The target is a DUF2573 family protein from Bacillaceae. Its site is almost entirely helical, with aromatic and aliphatic side chains interspersed with lysines.

Target sequence: MDEFEQEFERFVQKYAELLTGDSSTEVLRKVKLFSLYSHISKTMPDLAKHWMADNPDAKLQIKQIFDELQTLNREHKQKDQS

Starting antibody Fv: VH: QVQLQESGPGLVKPSETLSLTCTVSGGSILTGNVDWGWIRQPPGKGLEWIGSINHILGTNYNPSLKSRVTISVDTSKNQFSLKMNSMTAADTAVYYCARLDHVPYEGFPLLTISIMLYWGQGTLVTVSS VL: QSALTQPPSVSGAPGQRVAISCTGSSADIDDIRIFHWYQQLPRTAPKLLIYGGSERPSGVPDRFSGSQSGTSASLVITGLQPEDEADYFCQSYDLLAVLNVFGTGTKVTVL

Predicted structure:
Amino acid sequence: MDEFEQEFERFVQKYAELLTGDSSTEVLRKVKLFSLYSHISKTMPDLAKHWMADNPDAKLQIKQIFDELQTLNREHKQKDQS
Amino acid sequence: QVQLQESGPGLVKPSETLSLTCTVSGGSILTGNVDWGWIRQPPGKGLEWIGSINHILGTNYNPSLKSRVTISVDTSKNQFSLKMNSMTAADTAVYYCARLDHVPYEGFPLLTISIMLYWGQGTLVTVSS
Amino acid sequence: QSALTQPPSVSGAPGQRVAISCTGSSADIDDIRIFHWYQQLPRTAPKLLIYGGSERPSGVPDRFSGSQSGTSASLVITGLQPEDEADYFCQSYDLLAVLNVFGTGTKVTVL
């Protein structure tokens, strides 16, 4: 991984930490996954619909990732706001 | 202040094509992070989603209407349009255009939802022989 | 596609509390379902009242509140006023199905 890619990875890691309060690689992976899925679903909804139809187990997995990240974000924001 | 105004014929014959235009003022049709939508309401009844268009990302249609509906943008006139084929008496309704603003769901930045914050006044379209 | 079910009408005296239910099918509990509410005064376009389950746009009084759970949502109006007499529609958006559905509508009457 070159120097630019390492700096960008640190940038994305900081974003995930600010969003969730969690610095683990598992949470970072979930932030990347959901961010990309959410963007694709908005920008190419027919692609997202077709992929979901071909991958029926994915719906539950994406929902579980969303629920986890939303919970982490909500709890992190509440800790920062006394 | 963004304003939307529907225009088009108030009367359409059965089996013909409806063509409606929504003119956007006080803002640009090319505004980022918005979609442009059509909704209809039969007299005395509820609302029905028809579809929307984003000028970069394309269209999203109600599956039950998809085979008859085309939504398009004319950037030079700051307008978007609805075309609906094969009209029947069941398609008699007030037709609304709307701007769909993208906002974070519960302040969660990774999920953006579309809300219909700006609506046109509506135009009645009657399908009659 | 099933419409969201709402009571056809509810009524209350000025100052009272009314609640409007909005019930969707339980068949798609694995989706991320998000609810919105609209107020429609006579002979006018609908107006966004509540979005994202519970958020109020600027200019909507805090006597309007919304909540959602699973396949259902609720709109509550406290301190009911004569100007609240209108039709109220819920709407759901299913994120994974990319599907918008409106409710059947509820007429609120102020006695």

Numbering runs sequentially along each chain. Every structure and binding outcome here is computed rather than measured.

Consider heavy-chain Phe108→Arg with Leu110→Ile, a pair predicted to worsen binding greatly. The original CDR-H3 residues cover a hydrophobic patch that includes target Leu19, Phe34, Phe66 and Leu69. The variant cannot be placed reliably. Burying arginine's charge is a plausible cause, though isoleucine's branching may also matter. The starting design stays.

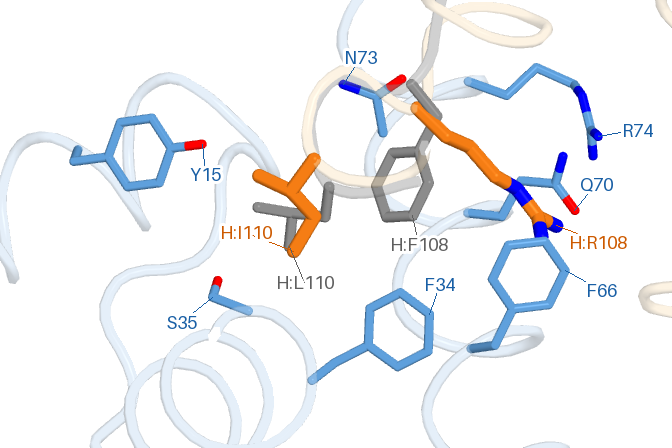
Heavy-chain Phe108→Arg and Leu110→Ile laid onto the earlier pose, with old side chains gray, new ones orange and target residues, including Phe34 and Phe66, blue. The close-ups each come from a single predicted structure, whose polar contacts are dashed; the discussion ignores those that don't recur across predictions.

Should the binder carry heavy-chain Thr59→Gln and Leu110→Phe, its predicted affinity falls. Position 59 only grazes target Pro45 either way. Phenylalanine reaches target Thr20 and Val31 but gives up Phe34 and a backbone hydrogen bond to Ser38, suggesting that the ring is too bulky to sit as leucine does. Neither change is kept.

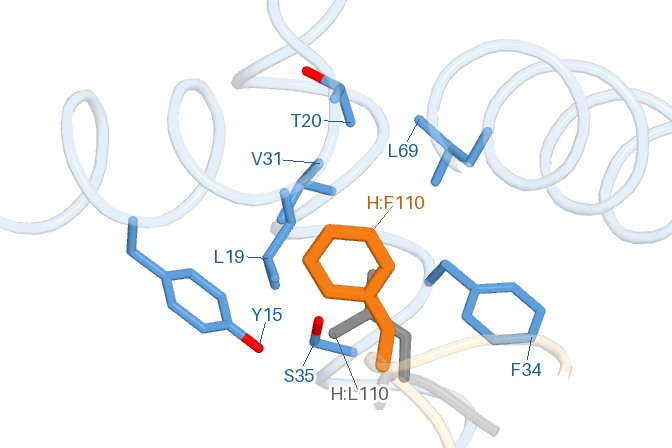
Heavy-chain Leu110→Phe among target Tyr15, Leu19, Val31 and Phe34.

Heavy-chain Leu57→Thr with Phe108→Leu leaves a stronger predicted binder, now the best design so far. Threonine in CDR-H2 keeps target Thr43 and releases Lys42, which gains a hydrogen bond to heavy-chain His102. Leucine retains target Leu19, Phe66 and Leu69 while shedding polar Gln70 and Asn73. It may fit the patch better, but either change could be responsible.

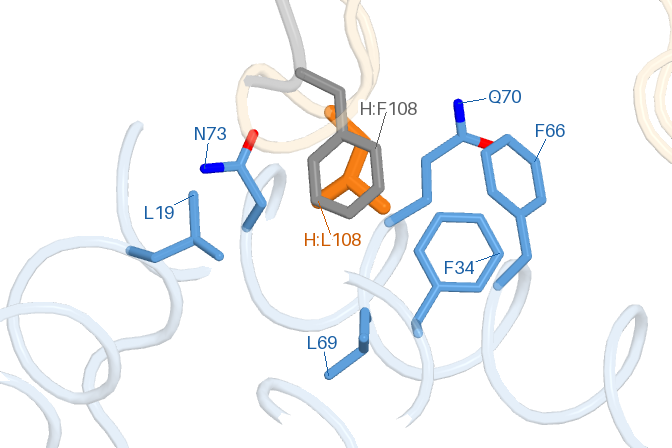
Heavy-chain Phe108→Leu beside target Leu19, Phe66 and Leu69.

The variant combining heavy-chain Ser114→Phe with light-chain Ile32→Leu and Val98→Pro is modelled as affinity-lowering. Phenylalanine replaces a hydrogen bond to target Lys42 with packing, leucine trades target Lys63 for Phe34, and proline loses target Lys49. Poorer engagement of these lysines may be the cost, and the design is dropped.

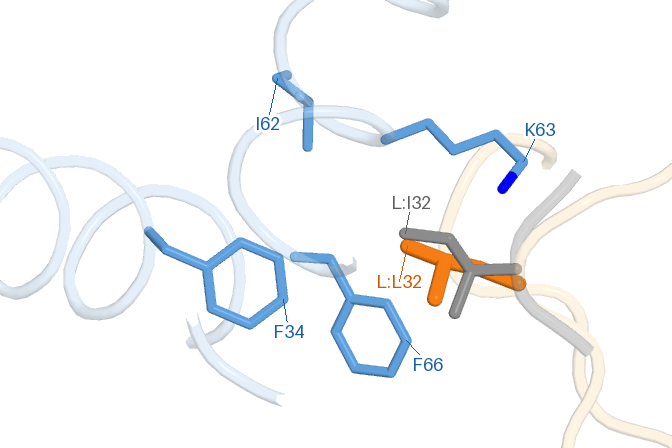
Light-chain Ile32→Leu near target Phe34, Lys63 and Phe66.

If we introduce heavy-chain Leu111→Lys and light-chain Asp30→Glu, we see much looser predicted binding and keep neither. Beforehand, the leucine brushes target Ser38 and Phe66, and the aspartate rests against target Lys59. No dependable pose emerges afterwards. A new charge beside the hydrophobic patch seems likelier to hurt than a longer acid.

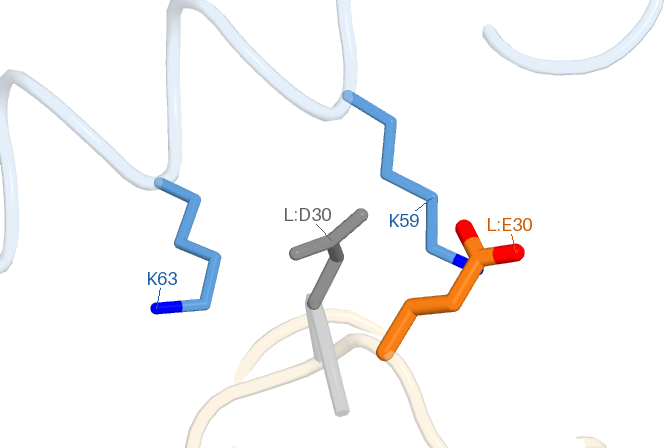
Light-chain Asp30→Glu with target Lys59 and Lys63.

Predicted binding under light-chain Ile29→Thr is improved, and the change carries forward. This CDR-L1 position hardly meets target Lys63 in either form, and some interactions elsewhere disappear, so the contacts do not explain the gain.

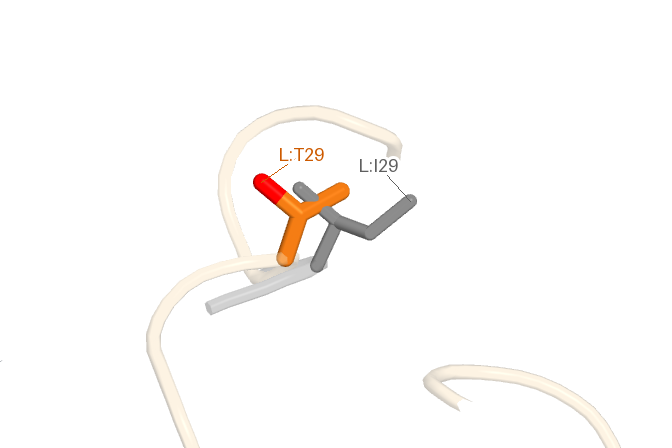
Light-chain Ile29→Thr, with no target residue close enough to draw.

Consider heavy-chain Thr57→Ile and Asn60→Gly with light-chain Leu96→Ser, which together worsen predicted binding. Position 57 still meets target Thr43, but glycine forfeits a hydrogen bond to target Lys49. In CDR-L3, small polar serine cannot reproduce leucine's packing against target Tyr37, Met52, Lys59 and Ile62. Either loss could matter, and the design is set aside.

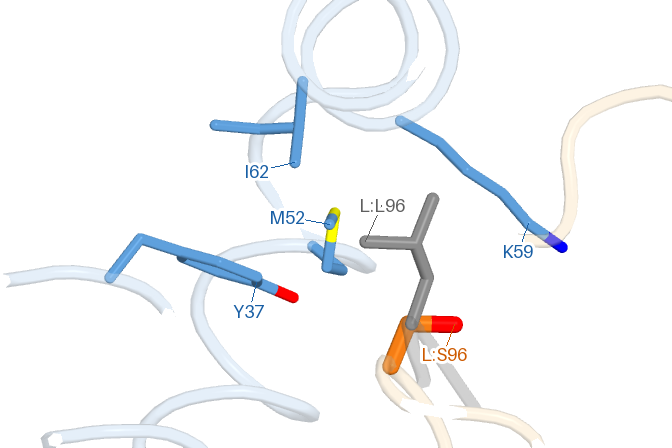
Light-chain Leu96→Ser facing target Tyr37, Met52, Lys59 and Ile62.

Should the binder carry heavy-chain Tyr105→Phe and Ser114→Gly with light-chain Ile32→Asn, its expected affinity falls steeply. The heavy-chain changes remove hydroxyls from residues that hydrogen-bond to target Gln70 and Lys42. Asparagine puts an amide where isoleucine lies against target Phe34, Lys63 and Phe66. Without a trustworthy pose, these remain possible causes. None of the changes stays.

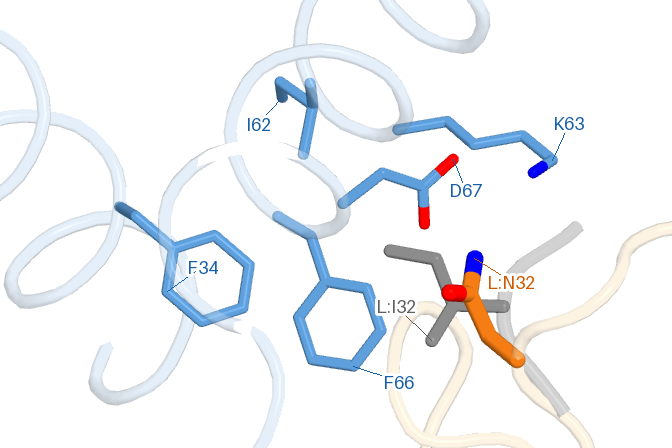
Light-chain Ile32→Asn near target Phe34, Ile62 and Phe66.

Light-chain Asp30→Tyr, Leu95→Lys and Leu96→Pro leave a far weaker predicted binder and are discarded. The aspartate originally meets target Lys59, and both leucines lean on target Tyr37. The new pose is uncertain, but lysine's charge and proline's backbone constraint could each disrupt CDR-L3 packing.

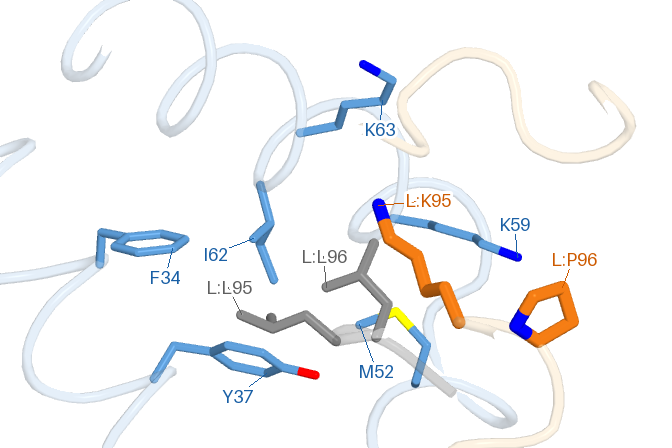
Light-chain Leu95→Lys and Leu96→Pro laid onto the earlier pose, by target Phe34, Tyr37 and Met52.

Variant heavy-chain Leu108→Thr is computed to be affinity-lowering, so leucine stays. Its packing against target Leu19, Phe34, Phe66 and Leu69 gives way to glancing contact with Leu19, Asn73 and Lys77. This isolated change suggests that threonine is too short and polar for the patch.

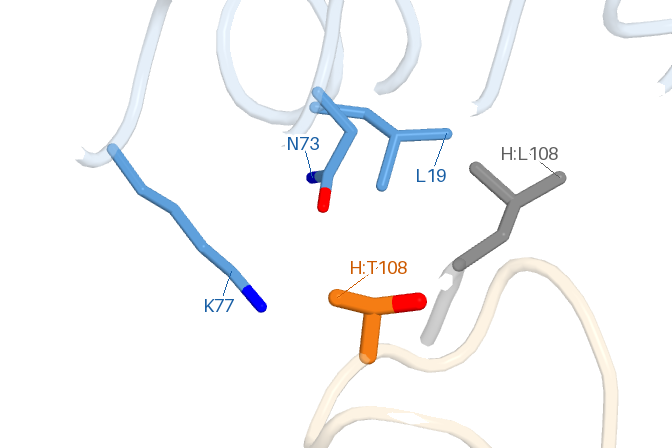
Heavy-chain Leu108→Thr with the old binder laid onto the new pose, by target Leu19, Asn73 and Lys77.

If we introduce light-chain Asp31→Ser and Ala97→Asp, we see roughly steady predicted binding. Position 31 gains a backbone hydrogen bond with target Lys63, and position 97 a salt bridge with target Lys59. The cost of displacing water may offset these bonds. The best design so far is unchanged.

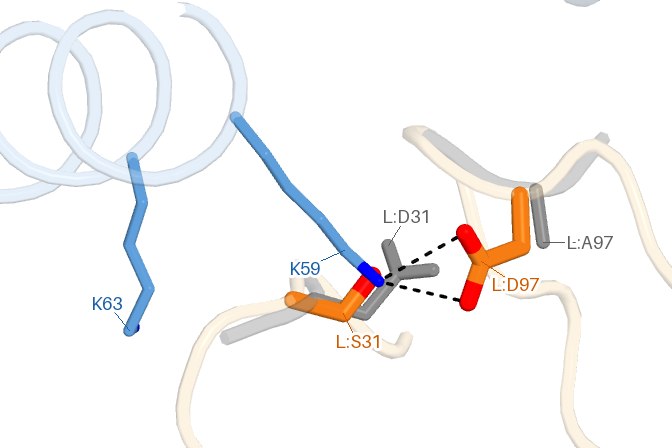
Light-chain Asp31→Ser and Ala97→Asp with target Lys59 and Lys63.

Modelled binding under heavy-chain Ile56→Leu, His102→Asp and Gly107→Glu is improved, and all three carry forward. Aspartate turns packing against target Lys42 into a salt bridge, glutamate settles against target Gln70, and position 56 has no lasting contact before or after. The charge pairing is an appealing explanation, though it is not tested alone.

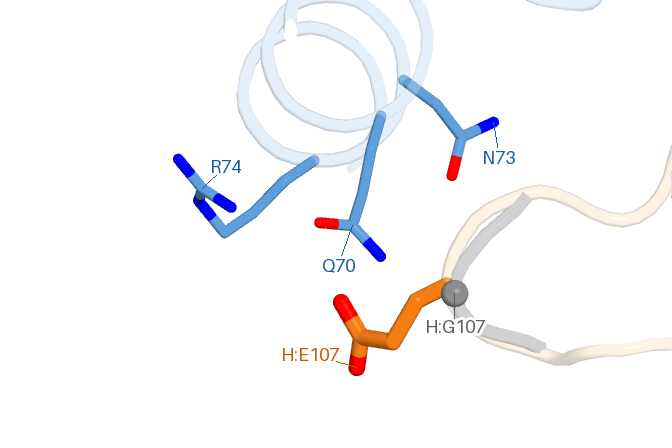
Heavy-chain Gly107→Glu beside target Gln70, Asn73 and Arg74.

Consider heavy-chain Thr31→Ile with light-chain Ala97→Asp, which leaves predicted binding about the same. The heavy-chain position makes no stable contact in either form, while aspartate again pairs with target Lys59 without evident benefit. Neither is adopted.

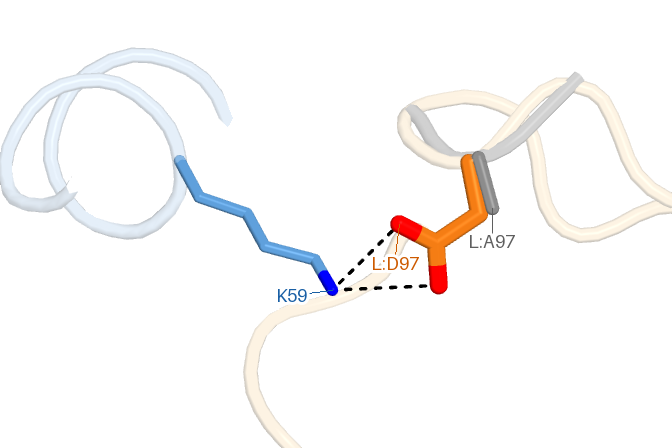
Light-chain Ala97→Asp next to target Lys59.

Should the binder carry heavy-chain Ile29→Leu and Gly58→Ser with light-chain Asp31→Ser, its predicted affinity rises, making this the best design so far. Unlike glycine, heavy-chain Ser58 hydrogen-bonds to the backbone of target Thr43. Heavy-chain Asn54 now does likewise, and heavy-chain Asp35 gains a salt bridge to target Lys42. The other changed positions have little or no target contact, so this polar network is the likeliest contributor.

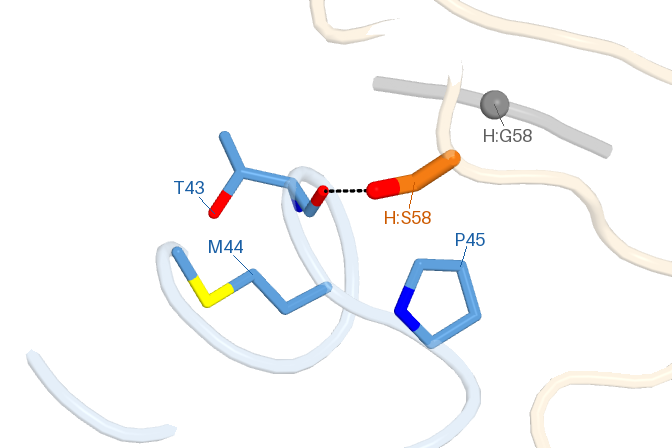
Heavy-chain Gly58→Ser by target Thr43, Met44 and Pro45.

The variant with heavy-chain Leu108→Lys and light-chain Asp28→Asn and Ala97→Asp is predicted to be affinity-lowering and is dropped. Of leucine's broad contacts, lysine retains only target Phe66. Target Lys59 loses its salt bridge to light-chain position 28 but gains one to 97, which points to lost hydrophobic packing as the probable cost.

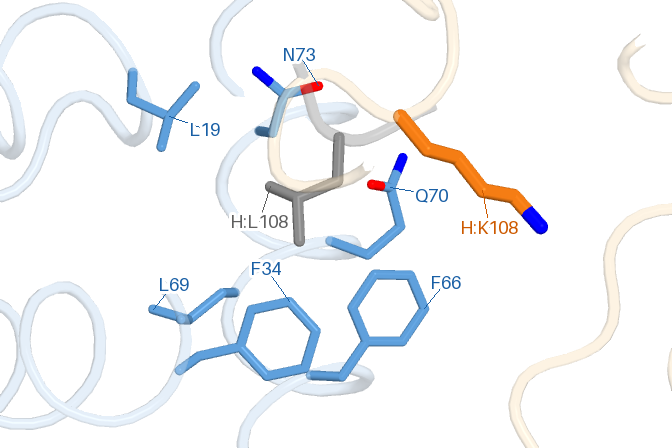
Heavy-chain Leu108→Lys among target Leu19, Phe34, Phe66 and Leu69.

If we introduce heavy-chain Glu107→Gly with light-chain Asp30→Asn and Ala97→Asp, we see little movement in predicted binding and adopt none of them. Glycine loosens contact with target Gln70, position 30 shifts from target Lys59 to Leu60, and the new aspartate pairs with Lys59. Heavy-chain Glu107 therefore looks dispensable, unless the other changes compensate.

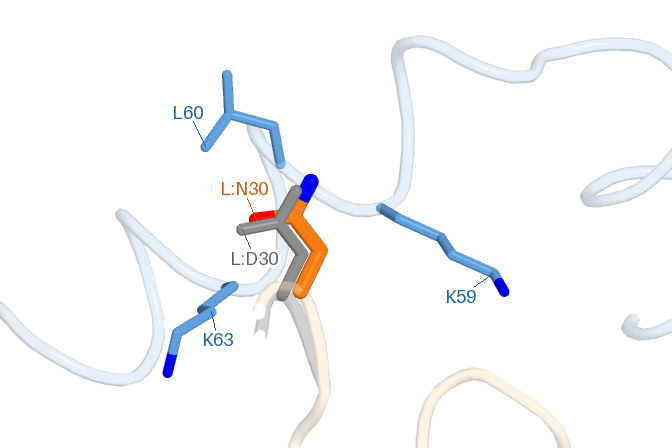
Light-chain Asp30→Asn near target Lys59, Leu60 and Lys63.

The best design overall carries heavy-chain Ile29→Leu, Ile56→Leu, Leu57→Thr, Gly58→Ser, His102→Asp, Gly107→Glu and Phe108→Leu, with light-chain Ile29→Thr and Asp31→Ser. It is predicted to bind far better than the start, through a confidently modelled interface.

Final sequence: VH: QVQLQESGPGLVKPSETLSLTCTVSGGSLLTGNVDWGWIRQPPGKGLEWIGSINHLTSTNYNPSLKSRVTISVDTSKNQFSLKMNSMTAADTAVYYCARLDDVPYEELPLLTISIMLYWGQGTLVTVSS VL: QSALTQPPSVSGAPGQRVAISCTGSSADTDSIRIFHWYQQLPRTAPKLLIYGGSERPSGVPDRFSGSQSGTSASLVITGLQPEDEADYFCQSYDLLAVLNVFGTGTKVTVL

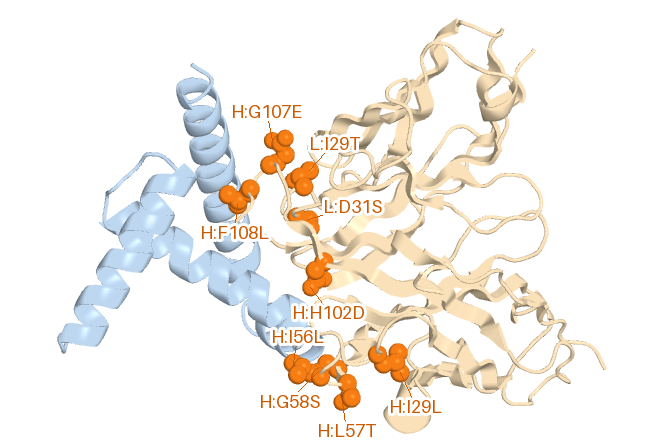
The final complex, with the target pale blue, the binder pale orange and side chains that differ from the start as orange spheres.

The predictions favor nonpolar side chains over the target's hydrophobic surface. Leucines at heavy-chain 108 and 110 cover target Leu19 and Phe34, while heavy-chain Tyr105 and light-chain Ile32 meet target Phe66. Leucines at light-chain 95 and 96 cover target Tyr37.

Around this core, they favor polar partners: heavy-chain Asp35, Asp102 and Ser114 for target Lys42, heavy-chain Asn54 and Ser58 for the backbone of target Thr43, and heavy-chain Asn60 for target Lys49. An extra salt bridge from light-chain 97 to target Lys59 brings no evident gain.

They disfavor charged, small polar or proline residues in place of the core leucines, an aromatic ring at heavy-chain 110, and removal of the hydrogen-bonding side chains at heavy-chain 60 and 114. The evidence is clearest at heavy-chain 108, since the other preferences rest on contacts and on changes made together.